Side-chain swaps in a minibinder against a Bartonella phage integrase protein

The target is a phage integrase central domain-containing protein from Bartonella, possibly a single domain of it: MRNLRYLKDIALDAFESRKAELKGDGKAGDWFSPLRLYILPKLGCLPVSEITQTDIRNTLAPIWHAKAATAYRALNRLNLCLKHAAALGLDVDLQATEKAQALLGKQRHKT

The starting binder has 64 residues: MSDEELLQAIEDELIETRGIPEKEVKRFIKKLRKDMEEFEADPEALENILSYIRSGYTDFLFVN

Predicted complex (target, then binder):
């Protein structure tokens, strides 16, 4: 049984649950990629119960405006992981990504 | 370091220090190159991955 207290473990479990929905069991797709590139190297070793909006904000701030679409995809994928943790019964702040988004501000948008 | 230098360092660390089979590592590097192009990755993203590997962790790298 995996240790389901750390974000990296939750992300792996969430991906396993989602494989049946993905073509080729996800092997050809990119579902996990935003987590591997932008989230898990910095936050993966944190217990999900300790992840705060500040942790998320600091992780995404370098790309939030310069790579807006990519940053949003990473934030959204992280949110899916937090929801998965909550569904497993773990103590997690389901509002952490929304709070982080508020701290990061609105992304550049076209008029 | 350039993206290519970082990718080589990641490959070398995985093969030589983590003992992962070369075929599996090369497949991962190919996937990582594709991901970098699609998700606008830059040297900082690769540096974070390399740091993660050097801390002794590889558990999420080989997920598709």
């Amino acid at each position: 049984m995996r240790n389901l207290r750390y974000l990296k473990d939750i992300a792996l479990d969430a991906f396993e649950s989602r494989k049946a929905e993905l073509k080729g069991d996800g092997k050809a797709g990119d579902w996990f990629s935003p987590l591997r590139l932008y989230i898990l190297p910095k936050l993966g070793c944190l217990p999900v119960s300790e992840i705060t909006q500040t942790d998320i904000r600091n992780t995404l701030a370098p790309i939030w405006h310069a790579k807006a679409a990519t940053a949003y995809r990473a934030l959204n994928r992280l949110n899916l992981c937090l929801k998965h943790a909550a569904a497993l019964g773990l103590d997690v702040d389901l509002q952490a990504t929304e709070k982080a988004q508020a701290l990061l501000g609105k992304q550049r948008h076209k008029t | 370091m350039s993206d290519e230098e970082l990718l080589q360092a990641i490959e070398d660390e995985l093969i030589e220090t983590r003992g992962i089979p070369e075929k599996e590592v090369k497949r991962f590097i190919k996937k990582l190159r594709k991901d970098m192009e699609e998700f606008e990755a830059d040297p900082e993203a690769l540096e974070n991955i390399l740091s993660y590997i050097r801390s002794g962790y590889t558990d999420f790298l080989f997920v598709n």

The site is mostly helical. Target F32, P34, L37, L40 and P41 offer nonpolar surface, among charged target residues such as K8, D30, R36, K67 and R73. The binder meets it with helices 2 and 3, the loop between them and a C-terminal loop. All structures and changes in binding here are computed predictions, with no measurement to confirm them.

Q: What does E16K, in binder helix 1, do to the starting design?

A: It comes out about level in the prediction. Neither glutamate nor lysine keeps a steady contact with the target, which probably explains why reversing the charge matters so little. The starting design remains the best design so far.

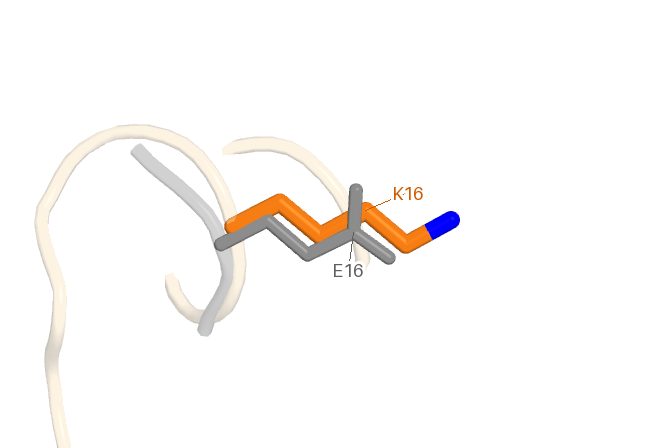
Binder swap E16K, old side chain gray and new one orange; target residues, blue in close-ups, are too distant to appear here. These views use one predicted model apiece and draw its polar contacts as dashes; only those that persist from model to model count as bonds in the text.

Q: How does E38K, in binder helix 2, fare?

A: The prediction puts it about even with the best design so far, and it is not kept. Binder E38 forms a salt bridge with target R73 but sits near the like charge of target D30. Lysine instead rests against D30 and pairs with its charge. Elsewhere, binder K31 gains a salt bridge to that aspartate, while the acidic binder D35 ends up near it. These gains and costs may cancel.

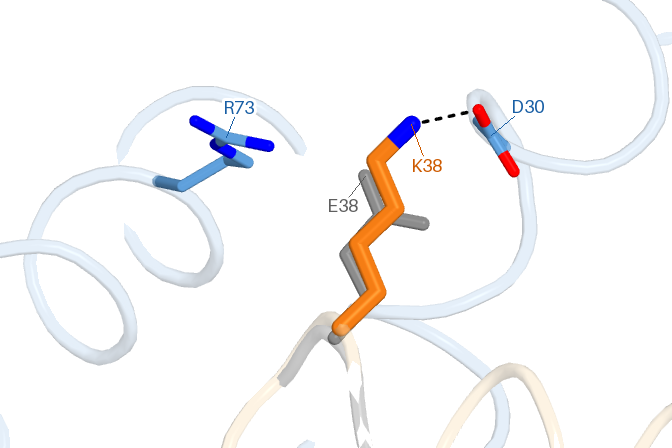
Binder swap E38K with target D30 and R73.

Q: What happens when the binder takes K31H in helix 2, E44R in helix 3 and D59E in the C-terminal loop?

A: The trio comes out behind in the prediction and is dropped. Binder H31 hydrogen-bonds to target R36, where lysine bonded to the backbone of target G29. Binder R44 lies against target P62, giving up glutamate's salt bridge to target K42. The longer binder E59 keeps the salt bridge to target K8 but not the packing, and binder A41 loses touch with target L37. No single swap can be blamed.

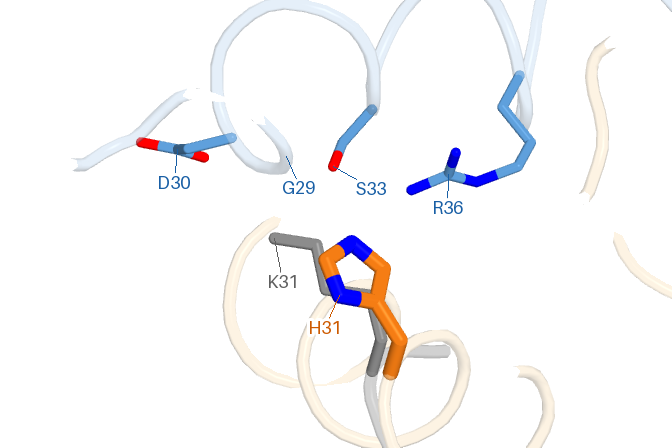
Binder swap K31H with target G29, D30, S33 and R36.

Q: What is the effect of F39Y, in binder helix 2?

A: Tyrosine comes out behind in the prediction, so phenylalanine stays. Binder F39 nestles among target D30, S33, P34, L37 and R73. Tyrosine keeps most of this, but hydrogen-bonds to the D30 backbone instead of packing there. A backbone hydrogen bond to target T70 disappears, as does the salt bridge from binder E38 to target R73. Making room for the hydroxyl may disturb a snug fit.

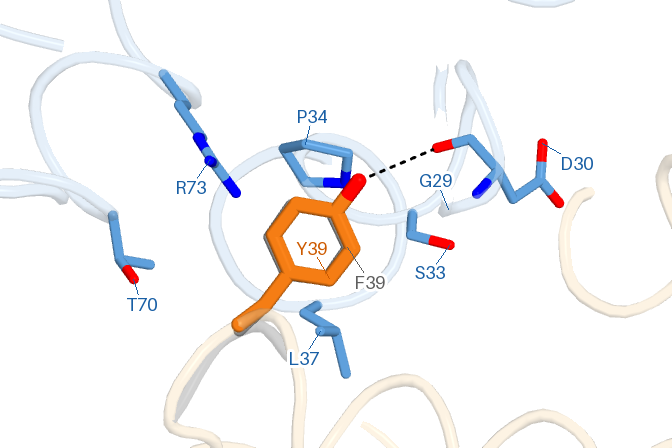
Binder swap F39Y with target D30, S33, P34, L37, T70 and R73.

Q: How does F39Q, at the same binder position, compare with the best design so far?

A: In the prediction it comes out behind, and it is set aside. Glutamine still touches target L37 and hydrogen-bonds to target R73, but lacks the ring's packing against target D30, S33 and P34. A flexible amide seems a poor substitute for a broad nonpolar face.

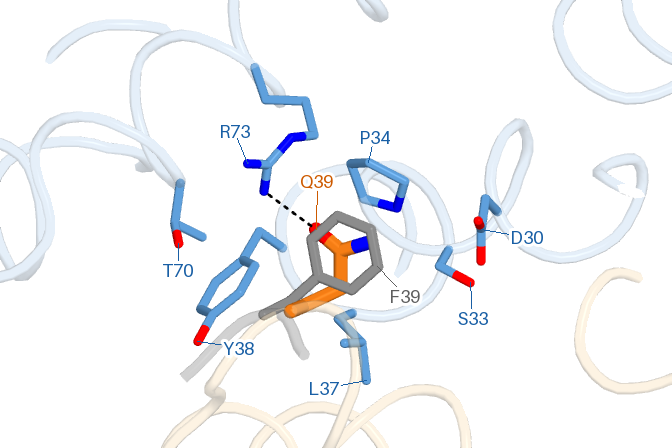
Binder swap F39Q with target D30, S33, P34, L37 and R73.

Q: What follows from K31D and D35S in binder helix 2, together with D42W in the next loop?

A: This trial comes out far behind in the prediction, and none of it is kept. Binder D31 loses lysine's hydrogen bond to target G29. Binder S35 still bonds to target S33 but cannot form a salt bridge with target R36. Binder W42 leans on target K67, where aspartate paired with its charge. Removing acidic partners from basic target residues is a plausible cost, though the swaps are not tested separately.

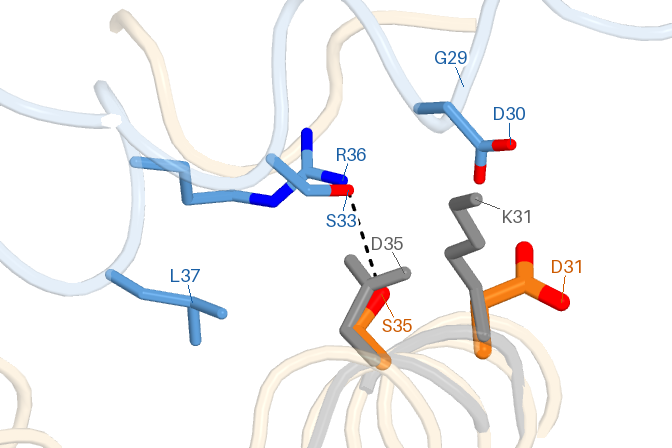
Binder swaps D35S and K31D with target G29, D30, S33, R36 and L37.

Q: Where does F39D, in binder helix 2, leave the design?

A: It comes out far behind in the prediction and is discarded. Aspartate gains a salt bridge to target R73 and a hydrogen bond to target S33, while binder E38 and D35 lose those respective interactions. Of the ring's packing, only that against target L37 survives. Together with tyrosine and glutamine, this suggests that the spot prefers a plain aromatic ring to added polar bonds.

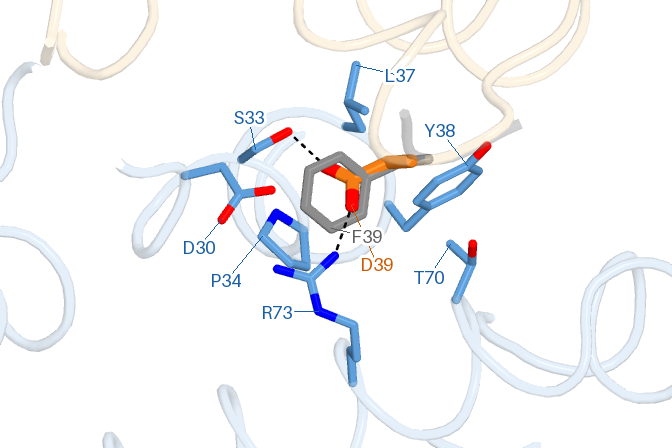
Binder swap F39D with target D30, S33, P34, L37 and R73.

Q: What does N64W do at the binder's C-terminus?

A: Predicted binding is about unchanged, and asparagine stays. Binder N64 rests on target K27, whereas tryptophan finds no lasting partner. Binder L61 and V63 lose contacts with target R36 and L12 respectively, and binder D35 gains one with target L37. A large ring probably adds little without a surface to settle on.

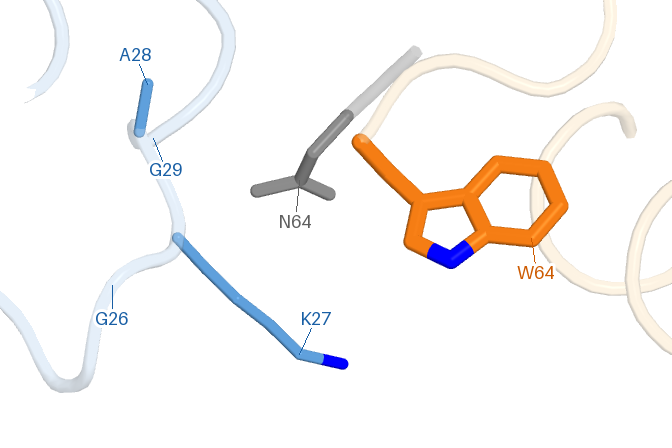
Binder swap N64W with target G26, K27, A28 and G29.

Q: How does F60I, in the binder's C-terminal loop, turn out?

A: Isoleucine comes out ahead in the prediction and joins the best design so far. Binder F60 lies against target F32, R36, L40 and P41. Isoleucine keeps all but P41 and makes a backbone hydrogen bond to target R36, while binder L61 loses its bond and packing there. Binder Y57 also reaches target K8. The smaller, branched side chain may let the loop sit more comfortably while still covering the nonpolar patch.

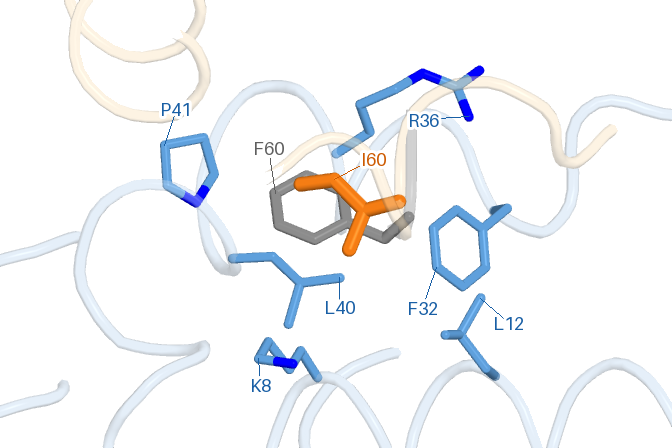
Binder swap F60I with target K8, F32, R36, L40 and P41.

Q: What comes of E37K, in binder helix 2?

A: The result is roughly a tie in the prediction, so the swap is not adopted. Although this helix lines the interface, neither side chain at binder position 37 steadily engages the target, so the new charge has no evident partner.

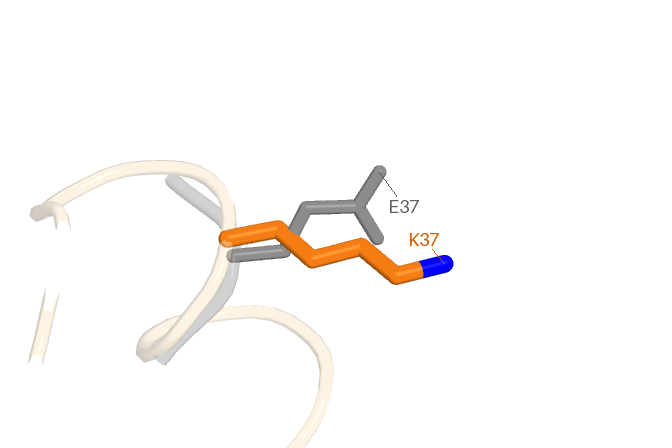
Binder swap E37K, with no target residue near enough to draw.

Q: What is the effect of P43A, in binder helix 3?

A: It comes out ahead in the prediction and is carried forward. Neither proline nor alanine holds a target contact, so direct interactions do not explain the gain. Elsewhere, binder I60 reaches target P41, binder N64 makes a backbone hydrogen bond to target K19, and binder K31 no longer sits near the like charge of target R36. Binder E44 and Y57 lose their links to target K42 and K8 respectively. Removing proline's backbone constraint may let the binder settle differently.

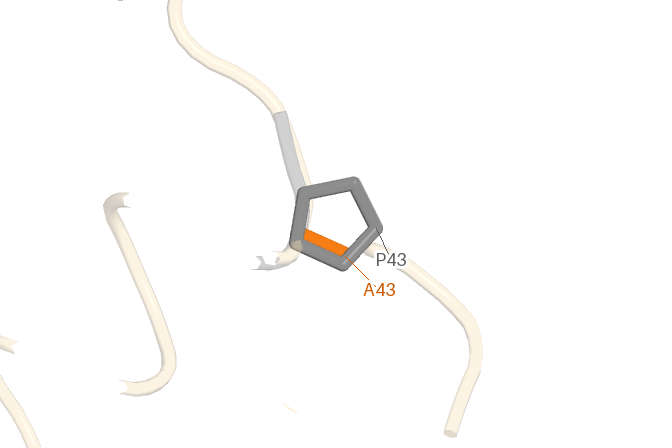
Binder swap P43A, with no target residue close enough to show.

Q: With F60I and P43A in place, how does E16K in binder helix 1 fare?

A: It again comes out about level in the prediction and is left out. Binder position 16 still has no stable contact with the target, whichever charge it carries.

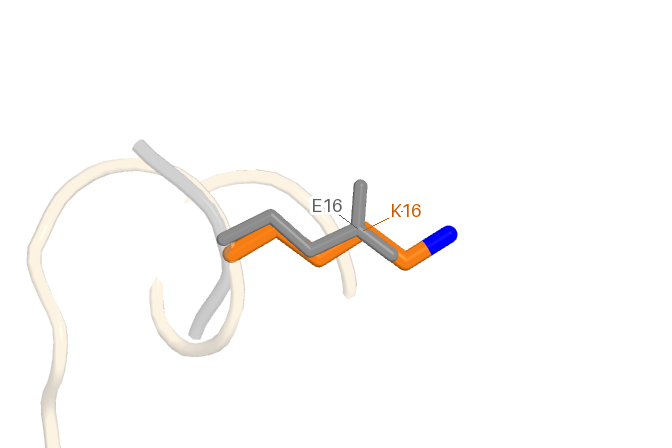
Binder swap E16K, too far from the target for any of its residues to appear.

Q: What happens with I60F, in the binder's C-terminal loop?

A: Restoring phenylalanine comes out far behind in the prediction, so isoleucine stays. The ring touches target F32, R36, L40 and P41, but this position's backbone hydrogen bond to R36 is gone. Binder L61 and V63 gain contacts with that arginine, while binder F28 leaves it and binder N64 loses its bond to target K19. Both directions of the swap favor isoleucine, suggesting that loop fit matters more than bulk.

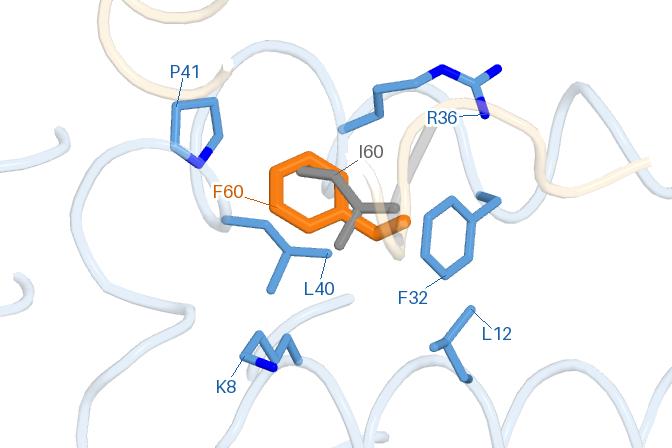
Binder swap I60F with target F32, R36, L40 and P41.

Q: How does the binder do with D3E in helix 1 plus E37K and E38K in helix 2?

A: The combination comes out ahead in the prediction and becomes the best design so far. Binder positions 3 and 37 have no steady target partner before or after. Binder K38 gives up glutamate's salt bridge to target R73, but replaces a like-charge approach to target D30 with packing and a salt bridge. Binder E44 and N48 gain packing against target P62 and K42 respectively. E37K and E38K each tie when tried alone on earlier designs, and D3E has no separate trial, so the credit belongs to the set.

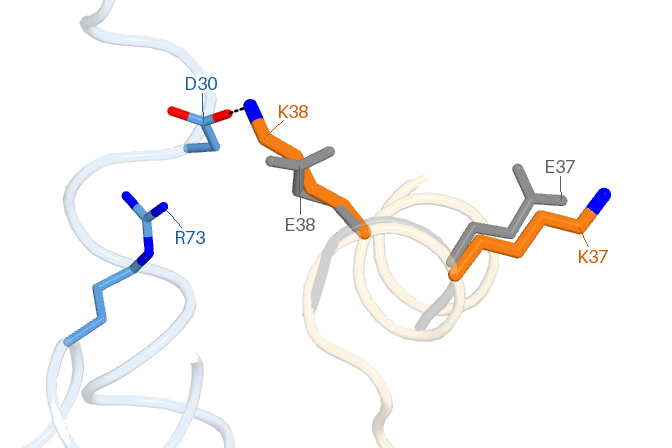
Binder swaps E38K and E37K with target D30 and R73.

Q: What results from E44M and N48V in binder helix 3, with L61F in the C-terminal loop?

A: In the prediction this set comes out far behind, and it is dropped. Binder M44 keeps the contact with target P62, and binder V48 those with target P41 and K42. Binder F61 presses on target R36, which leucine only grazes. Binder I49 and Y52 add packing, but binder F39, D59 and I60 lose theirs against target D30, K8 and P41 respectively. The new nonpolar contacts may displace more useful ones, though the responsible swap is unknown.

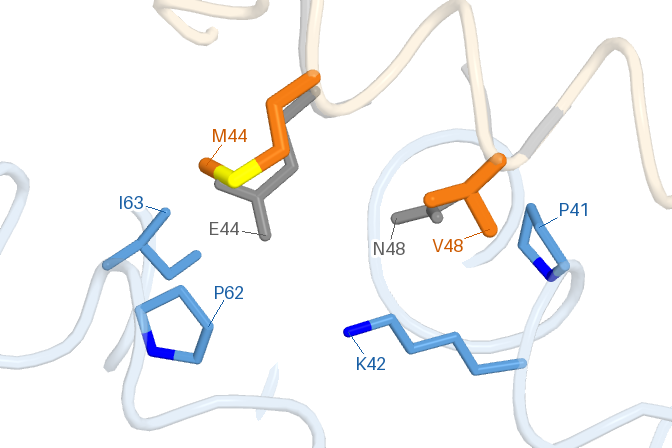
Binder swaps N48V and E44M with target P41, K42, P62 and I63.

Q: What does A41P do in the loop between binder helices 2 and 3?

A: Proline comes out far behind in the prediction, and alanine is retained. Both touch target L37, but only alanine makes a backbone hydrogen bond to target Y38. Binder D35 also shifts its packing from target S33 to L37. Proline lacks a backbone NH and restricts the loop's shape, either of which could cost that bond.

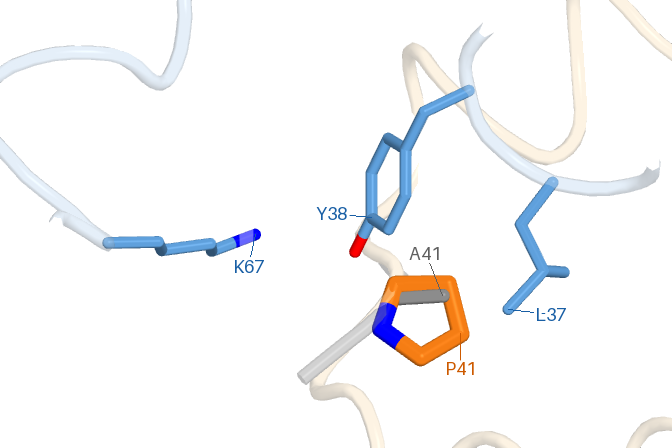
Binder swap A41P with target L37, Y38 and K67.

The overall best design carries D3E, E37K, E38K, P43A and F60I. It comes out far ahead of the start in the prediction, with a confidently modelled interface.

Its sequence is: MSEEELLQAIEDELIETRGIPEKEVKRFIKKLRKDMKKFEADAEALENILSYIRSGYTDILFVN

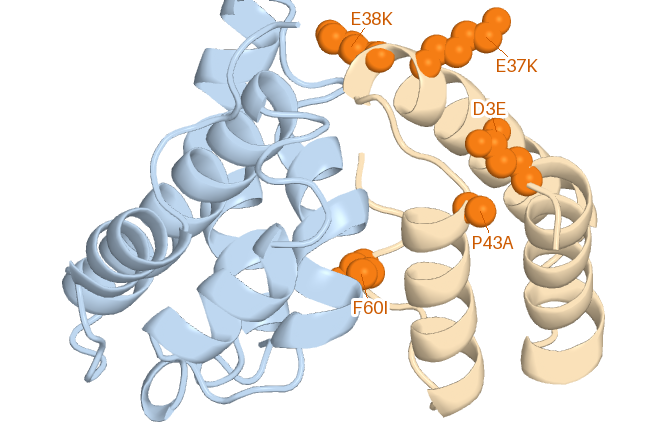
The final complex, with the target pale blue, the binder pale orange and side chains that differ from the start as orange spheres.

For this target, the predictions favor phenylalanine at binder position 39, against target P34, L37 and R73, and isoleucine at binder position 60, against target F32, R36, L40 and P41. They also favor alanine over proline at binder positions 41 and 43. Binder V63 covers target L12, F15 and F32, though no trial varies it.

Around these residues, the predictions favor complementary charges: binder D35 with target R36, binder D42 with target K67, binder D59 with target K8, and binder K38 with target D30. That advice is less certain, since it rests on modelled contacts and grouped swaps. The predictions disfavor polar replacements for binder F39, phenylalanine at binder position 60 and proline at binder position 41, as well as making binder positions 44, 48 and 61 more hydrophobic or bulky together.